# Nanobody mutations against an isochorismatase-like domain-containing protein

Target sequence: MLLDVANSTLVIVDVQEKLAPVIHQRDQLIARMRWLGEIAHELDVCTLVTEQYPKGLGISVDDLSAVIENARVVEKLHFSAWQEPMFKDVITQQGKKQVVLMGMEAHVCILQTAHDLKQAGYHVFVVEDAVGSRRESDKQTALARLRQLDIHIVSSEMVAYEWLHQSGTDTFRHITKNWIRG

Starting nanobody (VHH): QLQLQESGPGLVKPSETLSLTCTVSGGSISTKGYYWGWIRQPPGKGLEWIGHIFAGGHTYYNPSLENRVTISVDTSKNQFSLKLSSVTAADTAVYYCARASNRASSPNDFDYRGQGTLVTVSS

Computed backbone of the complex, before any changes:
């Protein structure tokens, strides 16, 4: 299925001060997360942010502050965000069926959150150029397993174009000028 | 200094809509990193969180009330509002508007709160 901008929620998982520094290709991944998060805001897609035990792991990285300041931030102790009551309540209330996941780690919190959301009846999309793990092999194993679970593996640009769905609109020109061509 | 002031009718009939406004002064409702919310305290009971809204219009409501609650923001007036439909006597409470960090650890974790306004649901 293709993404529908009116039926999507963006979720950024655990991009935190003490986790992010050890992630393979950290800077490129955070740049794509920021890029897609800014597009989501421009297109009125609700963004949720999770933080795993921030007393120990710190808060979300400053590089994402512009995206996070308009988002709901949910602390969690479960690796699956779905197992946290506040996250479950907030995402359920959006009334959307499609969930777009980015963040870290691909083989831990992303995998377990995507699995639980799929089992709860959501259509789940994992953004492969915006998820990361400490080791690239763990990310690739996670992505392979997610494909076997019928979870959609997408690129950030696929998400943006599916949300836009047609050219020739003022919205299309605005997004392509400021994020795609610039 | 940031201040929050509730306003609206103190008496509402059963089955009607309770409507309250919160006026923010000493700061902007558009300040990023915060959400704006409503809580209530029924007579003799604890605080109950109703819901909140980000300045961008996205909302999160208490699941027990979500079918009856609408929270909206008017940035031009520096105000946000609560509508609670189909009220009963159980909705009689002191209603507070509030601000919280978007990183608050619970729905009741506010850094600023109004003085509250009593709303009575009665025939």
């Amino acid at each position: 299925m293709l993404l529908d901008v009116a039926n999507s929620t963006l979720v950024i998982v655990d991009v935190q001060e003490k986790l992010a520094p050890v992630i393979h290709q950290r800077d490129q991944l955070i740049a794509r997360m920021r890029w897609l998060g800014e597009i989501a805001h421009e297109l009125d897609v609700c963004t949720l942010v999770t933080e795993q035990y921030p007393k120990g792991l710190g808060i979300s990285v400053d590089d994402l502050s512009a995206v996070i300041e308009n988002a709901r931030v949910v602390e969690k102790l479960h690796f699956s965000a779905w197992q946290e009551p506040m996250f479950k309540d907030v995402i359920t209330q959006q009334g959307k069926k499609q969930v777009v996941l980015m963040g870290m780690e691909a083989h831990v919190c992303i995998l377990q959150t995507a699995h639980d959301l799929k089992q709860a009846g959501y259509h789940v999309f994992v953004v492969e150029d915006a998820v990361g793990s400490r080791r690239e092999s763990d990310k690739q194993t996670a992505l392979a397993r997610l494909r076997q679970l019928d979870i959609h593996i997408v690129s950030s640009e696929m998400v943006a174009y599916e949300w836009l769905h047609q050219s020739g609109t003022d919205t299309f020109r605005h997004i392509t000028k400021n994020w795609i061509r610039g | 200094q940031l201040q929050l002031q509730e306003s609206g009718p103190g008496l509402v009939k059963p089955s009607e809509t309770l409507s309250l406004t919160c006026t923010v002064s000493g700061g902007s409702i558009s300040t990023k990193g915060y959400y704006w919310g409503w809580i209530r305290q029924p007579p003799g009971k604890g605080l109950e969180w109703i819901g909140h809204i980000f300045a961008g219009g996205h909302t999160y409501y208490n699941p027990s009330l979500e079918n009856r609650v609408t929270i909206s923001v008017d940035t031009s007036k520096n105000q946000f509002s609560l509508k609670l439909s189909s009220v009963t006597a159980a909705d009689t409470a002191v209603y507070y508007c509030a601000r919280a960090s978007n990183r608050a650890s619970s729905p009741n974790d506010f850094d600023y709160r109004g003085q509250g306004t009593l709303v009575t649901v009665s025939s």

The target is an isochorismatase-like domain-containing protein, and the site centres on its stretch from Ile68 to Val73, which runs from a helix into a strand. All three CDRs of the starting nanobody meet this stretch. CDR2 also reaches the target loop holding Asp44 and Cys46 and the helical residues Met86, Asp89, Val90 and Gln93, while CDR3 reaches target Glu51 and Ile59. Numbering is sequential along each chain and follows no antibody scheme.

Every structure and every effect on binding here is a computed prediction, with nothing measured. Each mutant is built on and compared with the template, meaning the best design so far.

## Tyr60Leu

Binder Tyr60, in CDR2, lies against target Met86, Asp89, Val90 and Gln93. Replacing it with leucine is predicted to hurt binding, and the template stays as it is.

Leu60 touches only target Gln93 and Gln94, although binder His58 picks up target Val45. The smaller side chain probably covers too little of the helix to replace the ring.

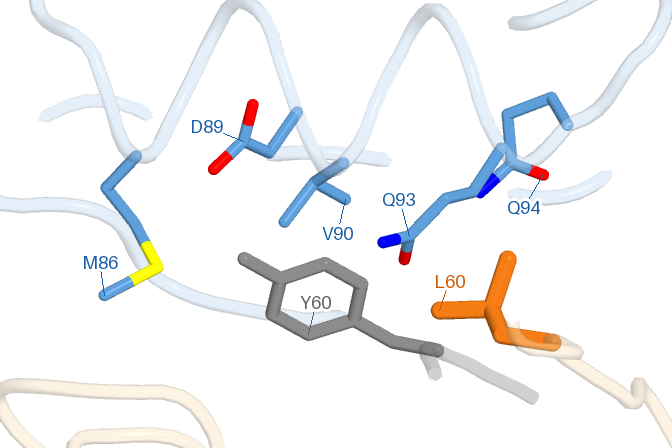
Tyr60Leu beside target Met86, Asp89, Val90, Gln93 and Gln94, with the old side chain gray, the new one orange and target residues blue. Throughout, dashed lines are the polar contacts of just the one model drawn; the discussion ignores those that don't recur across predictions.

## Lys32His and Phe54Val

Binder Lys32, in CDR1, forms a salt bridge with target Glu69, and Phe54, in CDR2, rests on target Ala71 and Arg72. Relative to the template, Lys32His with Phe54Val makes a far poorer predicted binder, and neither is kept.

The mutant cannot be placed reliably on the target. Histidine is mostly uncharged and valine has less reach than phenylalanine, so either could be responsible.

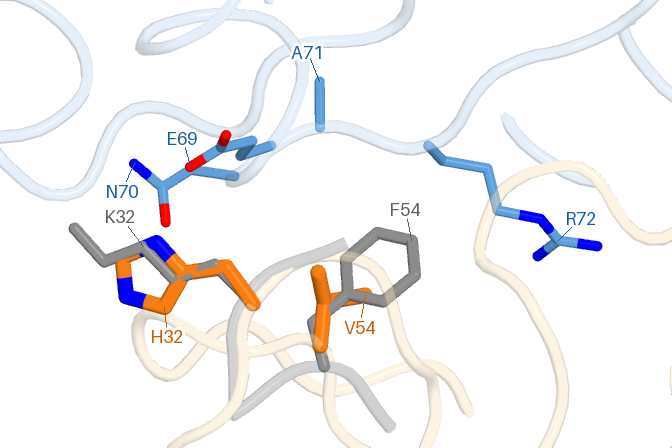
Lys32His and Phe54Val with target Glu69, Asn70, Ala71 and Arg72.

## Arg103Lys

Binder Arg103, in CDR3, pairs with target Glu51 and lies against target Ile59 and Val73. With lysine in its place, the nanobody is expected to bind far more loosely, so arginine stays.

No dependable binding pose emerges. Since lysine keeps the positive charge, the position seems to need something more, perhaps the length of arginine or its flat guanidinium group, which can donate several hydrogen bonds.

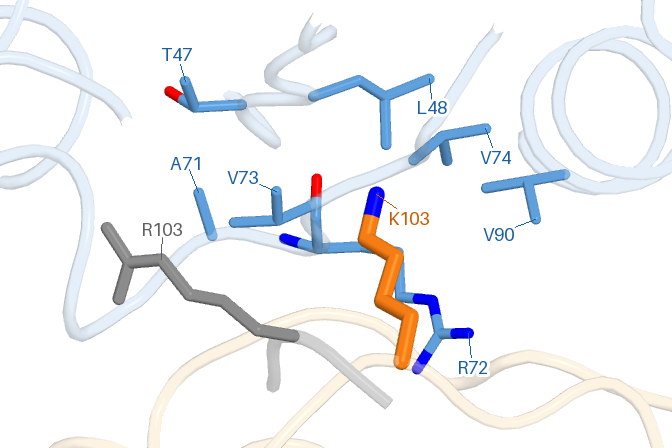
Arg103Lys laid onto the template's pose, with target Thr47, Leu48, Ala71 to Val74 and Val90.

## His58Ala and Asn102Pro

Binder His58, in CDR2, touches target Asp44 and Cys46. Binder Asn102, in CDR3, hydrogen bonds to the backbone of target Ile68 and Ala71, and its own backbone pairs with that of target Val73. The predicted effect of His58Ala with Asn102Pro is a far looser hold, and both are dropped.

The placement of this mutant is uncertain. Proline has neither a side-chain amide nor a backbone NH, which makes it a plausible culprit, but the loss of the histidine may also count.

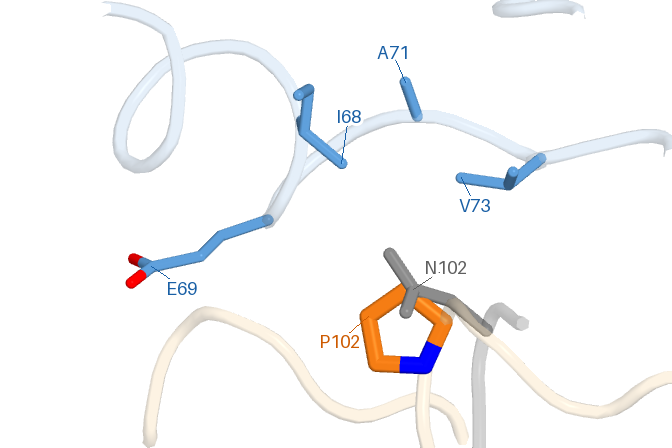
Asn102Pro with target Ile68, Glu69, Ala71 and Val73.

## Lys32Tyr

This mutant changes only binder Lys32, the salt-bridge partner of target Glu69. Tyrosine there is predicted to hurt binding badly, and the template keeps lysine.

The nanobody finds no convincing position on the target. A neutral ring cannot supply the charge that pairs with Glu69, which may also have mattered in the histidine mutant.

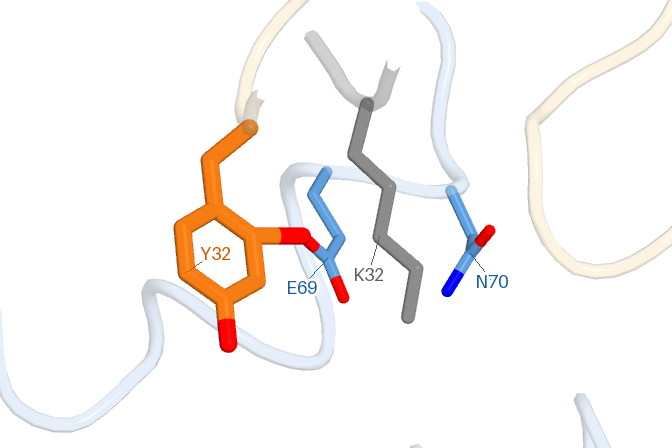
Lys32Tyr with target Glu69 and Asn70.

## Tyr60Trp

Binder Tyr60, which lies on target Met86, Asp89, Val90 and Gln93, now becomes tryptophan. Relative to the template, this makes a better predicted binder, and the mutant becomes the new template.

Trp60 keeps target Val90 and trades the other partners for Cys46, Thr47, Leu48, Arg72 and Gln94. Binder Trp49 also comes against target Gln93. The broad indole appears to span loop, strands and helix over a partly hydrophobic patch, where tyrosine touched the helix alone.

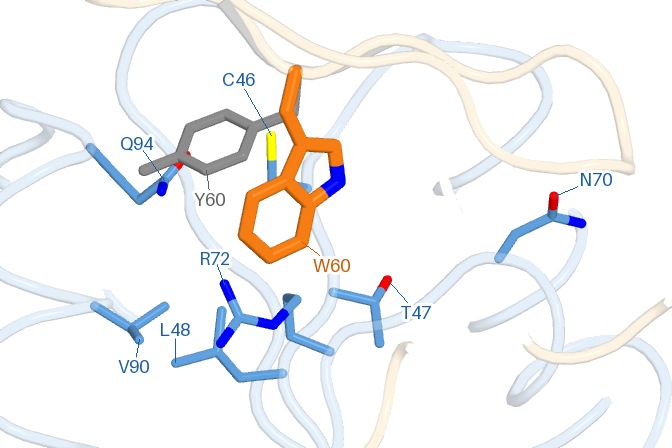
Tyr60Trp, with the old binder laid onto the new pose, among target Cys46, Thr47, Leu48, Asn70, Arg72, Val90 and Gln94.

## Trp60Phe and Ser106Ile

Binder Trp60 covers the patch around target Cys46, Leu48 and Val90, while Ser106, in CDR3, only grazes target Arg72 and Met86. With Trp60Phe and Ser106Ile in place, the nanobody is expected to bind more loosely, and the template is unchanged.

Phe60 retains just target Cys46 and Gln94, and Ile106 is as marginal as the serine. The smaller ring is the likelier cause, though the two mutations are not tested separately.

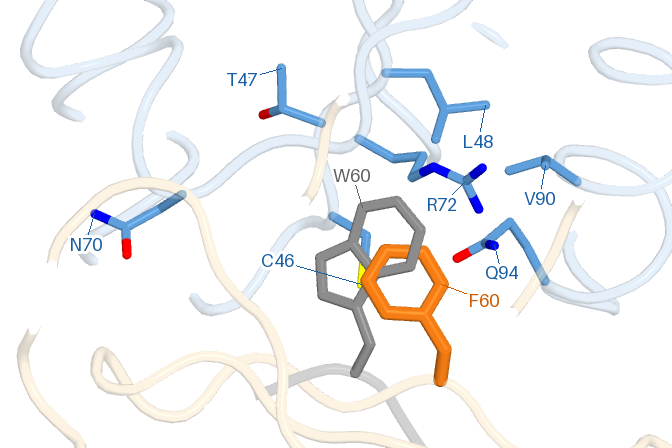
Trp60Phe with target Cys46, Thr47, Leu48, Asn70, Arg72, Val90 and Gln94.

## Phe54Lys

In the current template, binder Phe54 lies across target Asn70, Ala71 and Arg72. The computed effect of Phe54Lys is a much looser hold, and it is discarded.

Lys54 touches target Asn70 and hydrogen bonds to its backbone, but leaves Ala71 and Arg72. The pose shifts: binder Tyr61 regains a backbone hydrogen bond to target Gln93, while binder Trp49 loses Gln93 and Trp60 loses target Leu48 and Gln94. A positive charge may be unwelcome so near Arg72, and the new bonds apparently do not repay the lost packing.

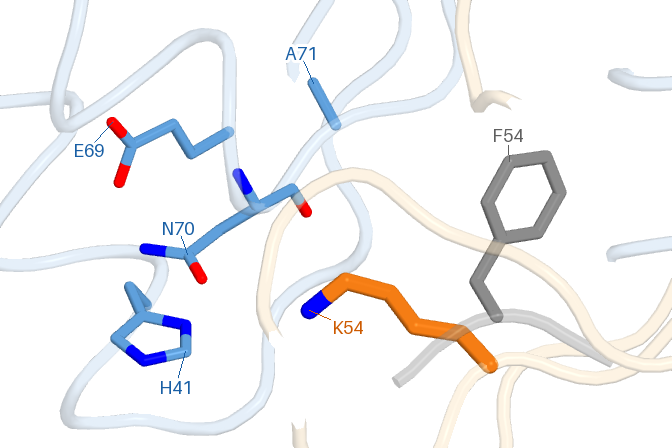
Phe54Lys, with the old binder laid onto the new pose, near target His41, Glu69, Asn70 and Ala71.

## Tyr35Leu and Phe54Arg

Binder Tyr35, in CDR1, rests on target Arg72 and hydrogen bonds to it, and binder Phe54 covers target Asn70 to Arg72. Together, Tyr35Leu and Phe54Arg are predicted to hurt binding severely, so the pair is not kept.

There is no trustworthy pose to inspect. The result fits a dislike of positive charge at position 54, but this mutant cannot separate that from any effect of the leucine.

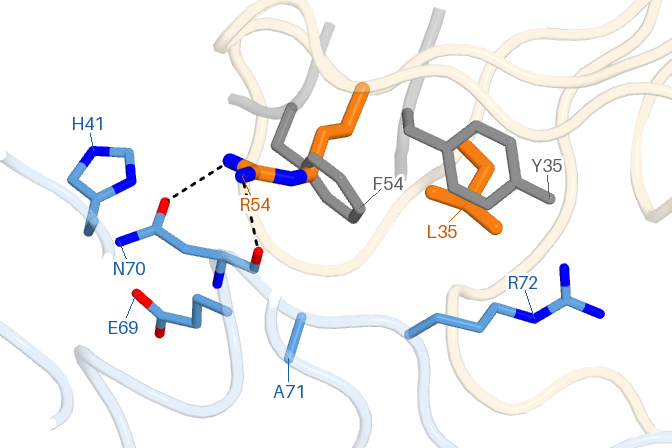
Tyr35Leu and Phe54Arg with target His41 and Glu69 to Arg72.

## Arg103Tyr and Ala104Ile

Binder Arg103 forms its salt bridge with target Glu51 and touches target Val73, while its neighbour Ala104 just brushes target Arg72 and Met86. Relative to the template, Arg103Tyr with Ala104Ile makes a far poorer predicted binder, and both are dropped.

The complex is too uncertain to assign contacts. Losing the salt bridge is a likely cause, and the bulk of isoleucine could add to it.

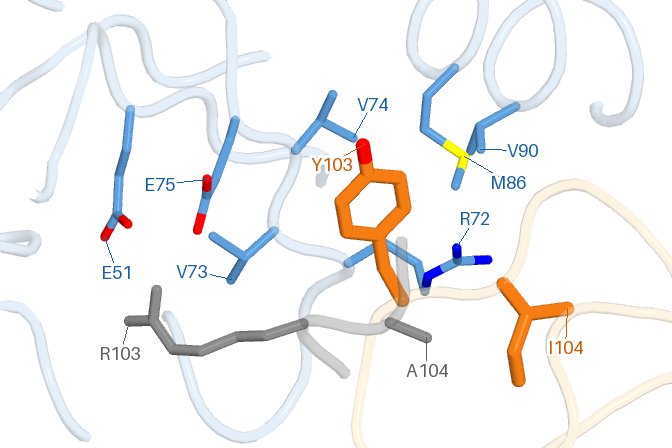
Arg103Tyr and Ala104Ile laid onto the template's pose, with target Glu51, Arg72 to Glu75, Met86 and Val90.

## Gly56Pro and Arg103Ser

Binder Gly56, in CDR2, makes only glancing contact with target Asn70, and binder Arg103 engages target Glu51 and Val73. Once Gly56Pro and Arg103Ser are introduced, modelled binding is far looser, and the template stands.

This mutant has no reliable pose either. Serine is short and uncharged, so it probably loses Glu51, and proline may also strain the CDR2 loop.

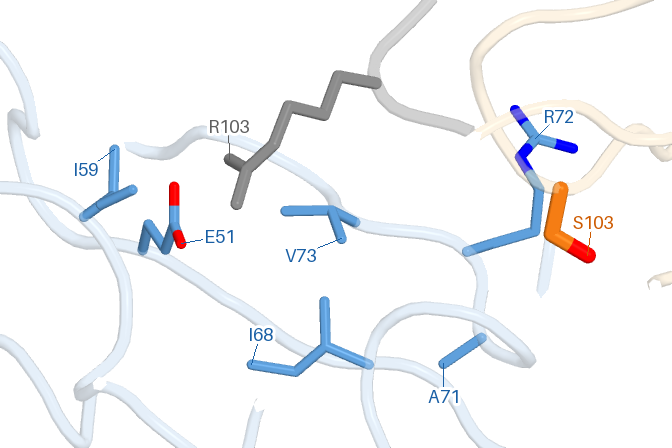
Arg103Ser laid onto the template's pose, with target Glu51, Ile59, Ile68 and Ala71 to Val73.

## Gly56His and His58Arg

Binder Gly56 scarcely reaches target Asn70, and in this template binder His58 sits against target His41 and Asn70. The predicted effect of Gly56His with His58Arg is a looser hold, and neither is carried forward.

His56 touches target His41 and hydrogen bonds to the Asn70 backbone. Arg58 lies on target Asp44 and Cys46, with a salt bridge to Asp44 and a hydrogen bond to the Val45 backbone. Binder Gly33 also recovers a backbone hydrogen bond with target Glu69. These contacts look favourable and do not explain the result.

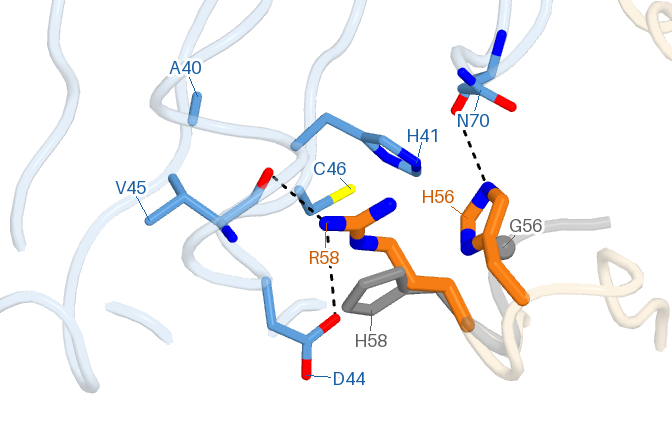
Gly56His and His58Arg, with the old binder laid onto the new pose, near target Ala40, His41, Asp44 to Cys46 and Asn70.

## Phe54Met and Gly56Lys

Binder Phe54 covers target Asn70, Ala71 and Arg72, with binder Gly56 at the edge of Asn70. Phe54Met with Gly56Lys is predicted to help binding, and both enter the template.

Met54 touches target Ala71, and Lys56 lies along target His41 and forms a salt bridge with Asp44. The pose shifts, restoring the backbone bond between binder Gly33 and target Glu69. Binder Trp60 gains target Gln93 and a hydrogen bond to the Val90 backbone but leaves Leu48, and binder Trp49 loses Gln93. The new charge pair may drive the gain, with flexible, neutral methionine accommodating the shift, but neither mutation is tested alone.

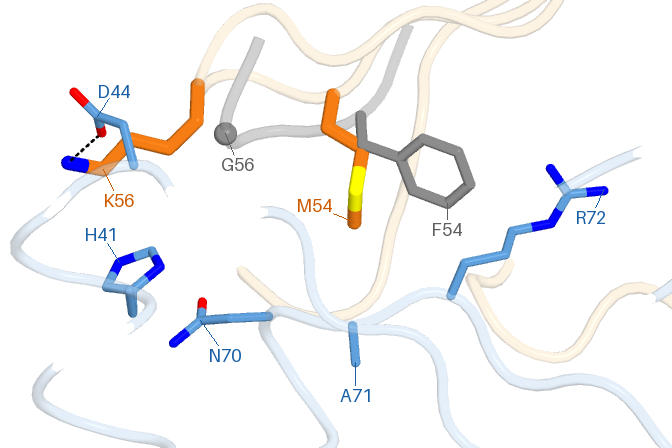
Phe54Met and Gly56Lys, with the old binder laid onto the new pose, near target His41, Asp44 and Asn70 to Arg72.

## Trp60Lys and Tyr61Gln

Binder Trp60 now contacts target Cys46, Arg72, Val90, Gln93 and Gln94, and the backbone of neighbouring Tyr61 hydrogen bonds to target Gln93. Relative to the template, Trp60Lys with Tyr61Gln makes a much poorer predicted binder, and both are rejected.

No clear binding mode is found. A backbone bond can in principle survive a side-chain change, so loss of the indole is the more probable cause.

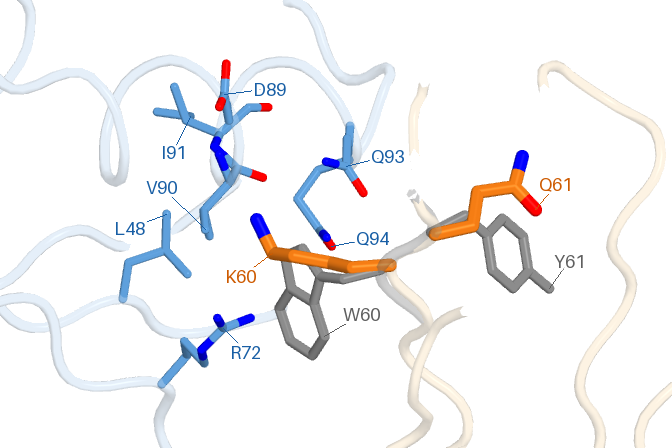
Trp60Lys and Tyr61Gln laid onto the template's pose, with target Leu48, Arg72, Asp89 to Ile91, Gln93 and Gln94.

## Tyr35Leu and Ser105Thr

Binder Tyr35 touches and hydrogen bonds to target Arg72, while Ser105, in CDR3, only skims target Met86. With Tyr35Leu and Ser105Thr in place, the nanobody is expected to bind more tightly, and both are kept.

Leu35 stays against Arg72 without the hydrogen bond, Thr105 meets target Glu75, and binder Met54 gains target Asn70. The added packing may explain the gain, though the credit cannot be divided. Because leucine is tolerated here, Phe54Arg looks the likelier problem in the earlier Tyr35Leu pair.

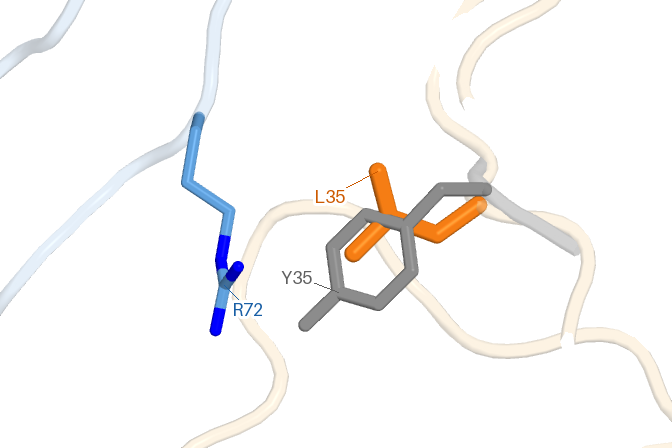
Tyr35Leu with target Arg72.

## Tyr35Leu, Phe54Met, Gly56Lys, Tyr60Trp and Ser105Thr combined

The best design overall carries these five mutations. It is predicted to bind far better than the starting nanobody, and its interface is modelled with confidence.

Final nanobody: QLQLQESGPGLVKPSETLSLTCTVSGGSISTKGYLWGWIRQPPGKGLEWIGHIMAKGHTWYNPSLENRVTISVDTSKNQFSLKLSSVTAADTAVYYCARASNRATSPNDFDYRGQGTLVTVSS

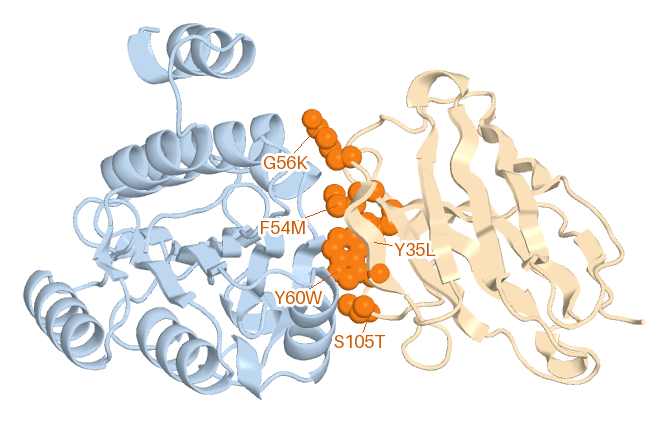
The whole final complex, with the target pale blue, the binder pale orange and the side chains that differ from the start as orange spheres.

The predictions favour a large aromatic side chain at binder position 60, where tryptophan spans target Cys46, Arg72 and the helix around Val90. This is the only gain traced to a single mutation. They also favour arginine at 103, facing target Glu51, and lysine at 32, beside target Glu69, although the final model shows Lys32 touching Glu69 and Asn70 without a salt bridge. Binder Asn102 appears worth keeping for its bonds to the target backbone, and binder Gly33, Thr59 and Tyr61 add hydrogen bonds through their own backbones.

On the evidence of paired mutations, the predictions favour a long nonpolar side chain at binder position 54 together with a lysine at 56 that reaches target Asp44, and leucine at 35 together with threonine at 105. They argue against positive charge at 54, smaller side chains at 60, a ring at 32, replacing Arg103 even with lysine, and probably proline at 102.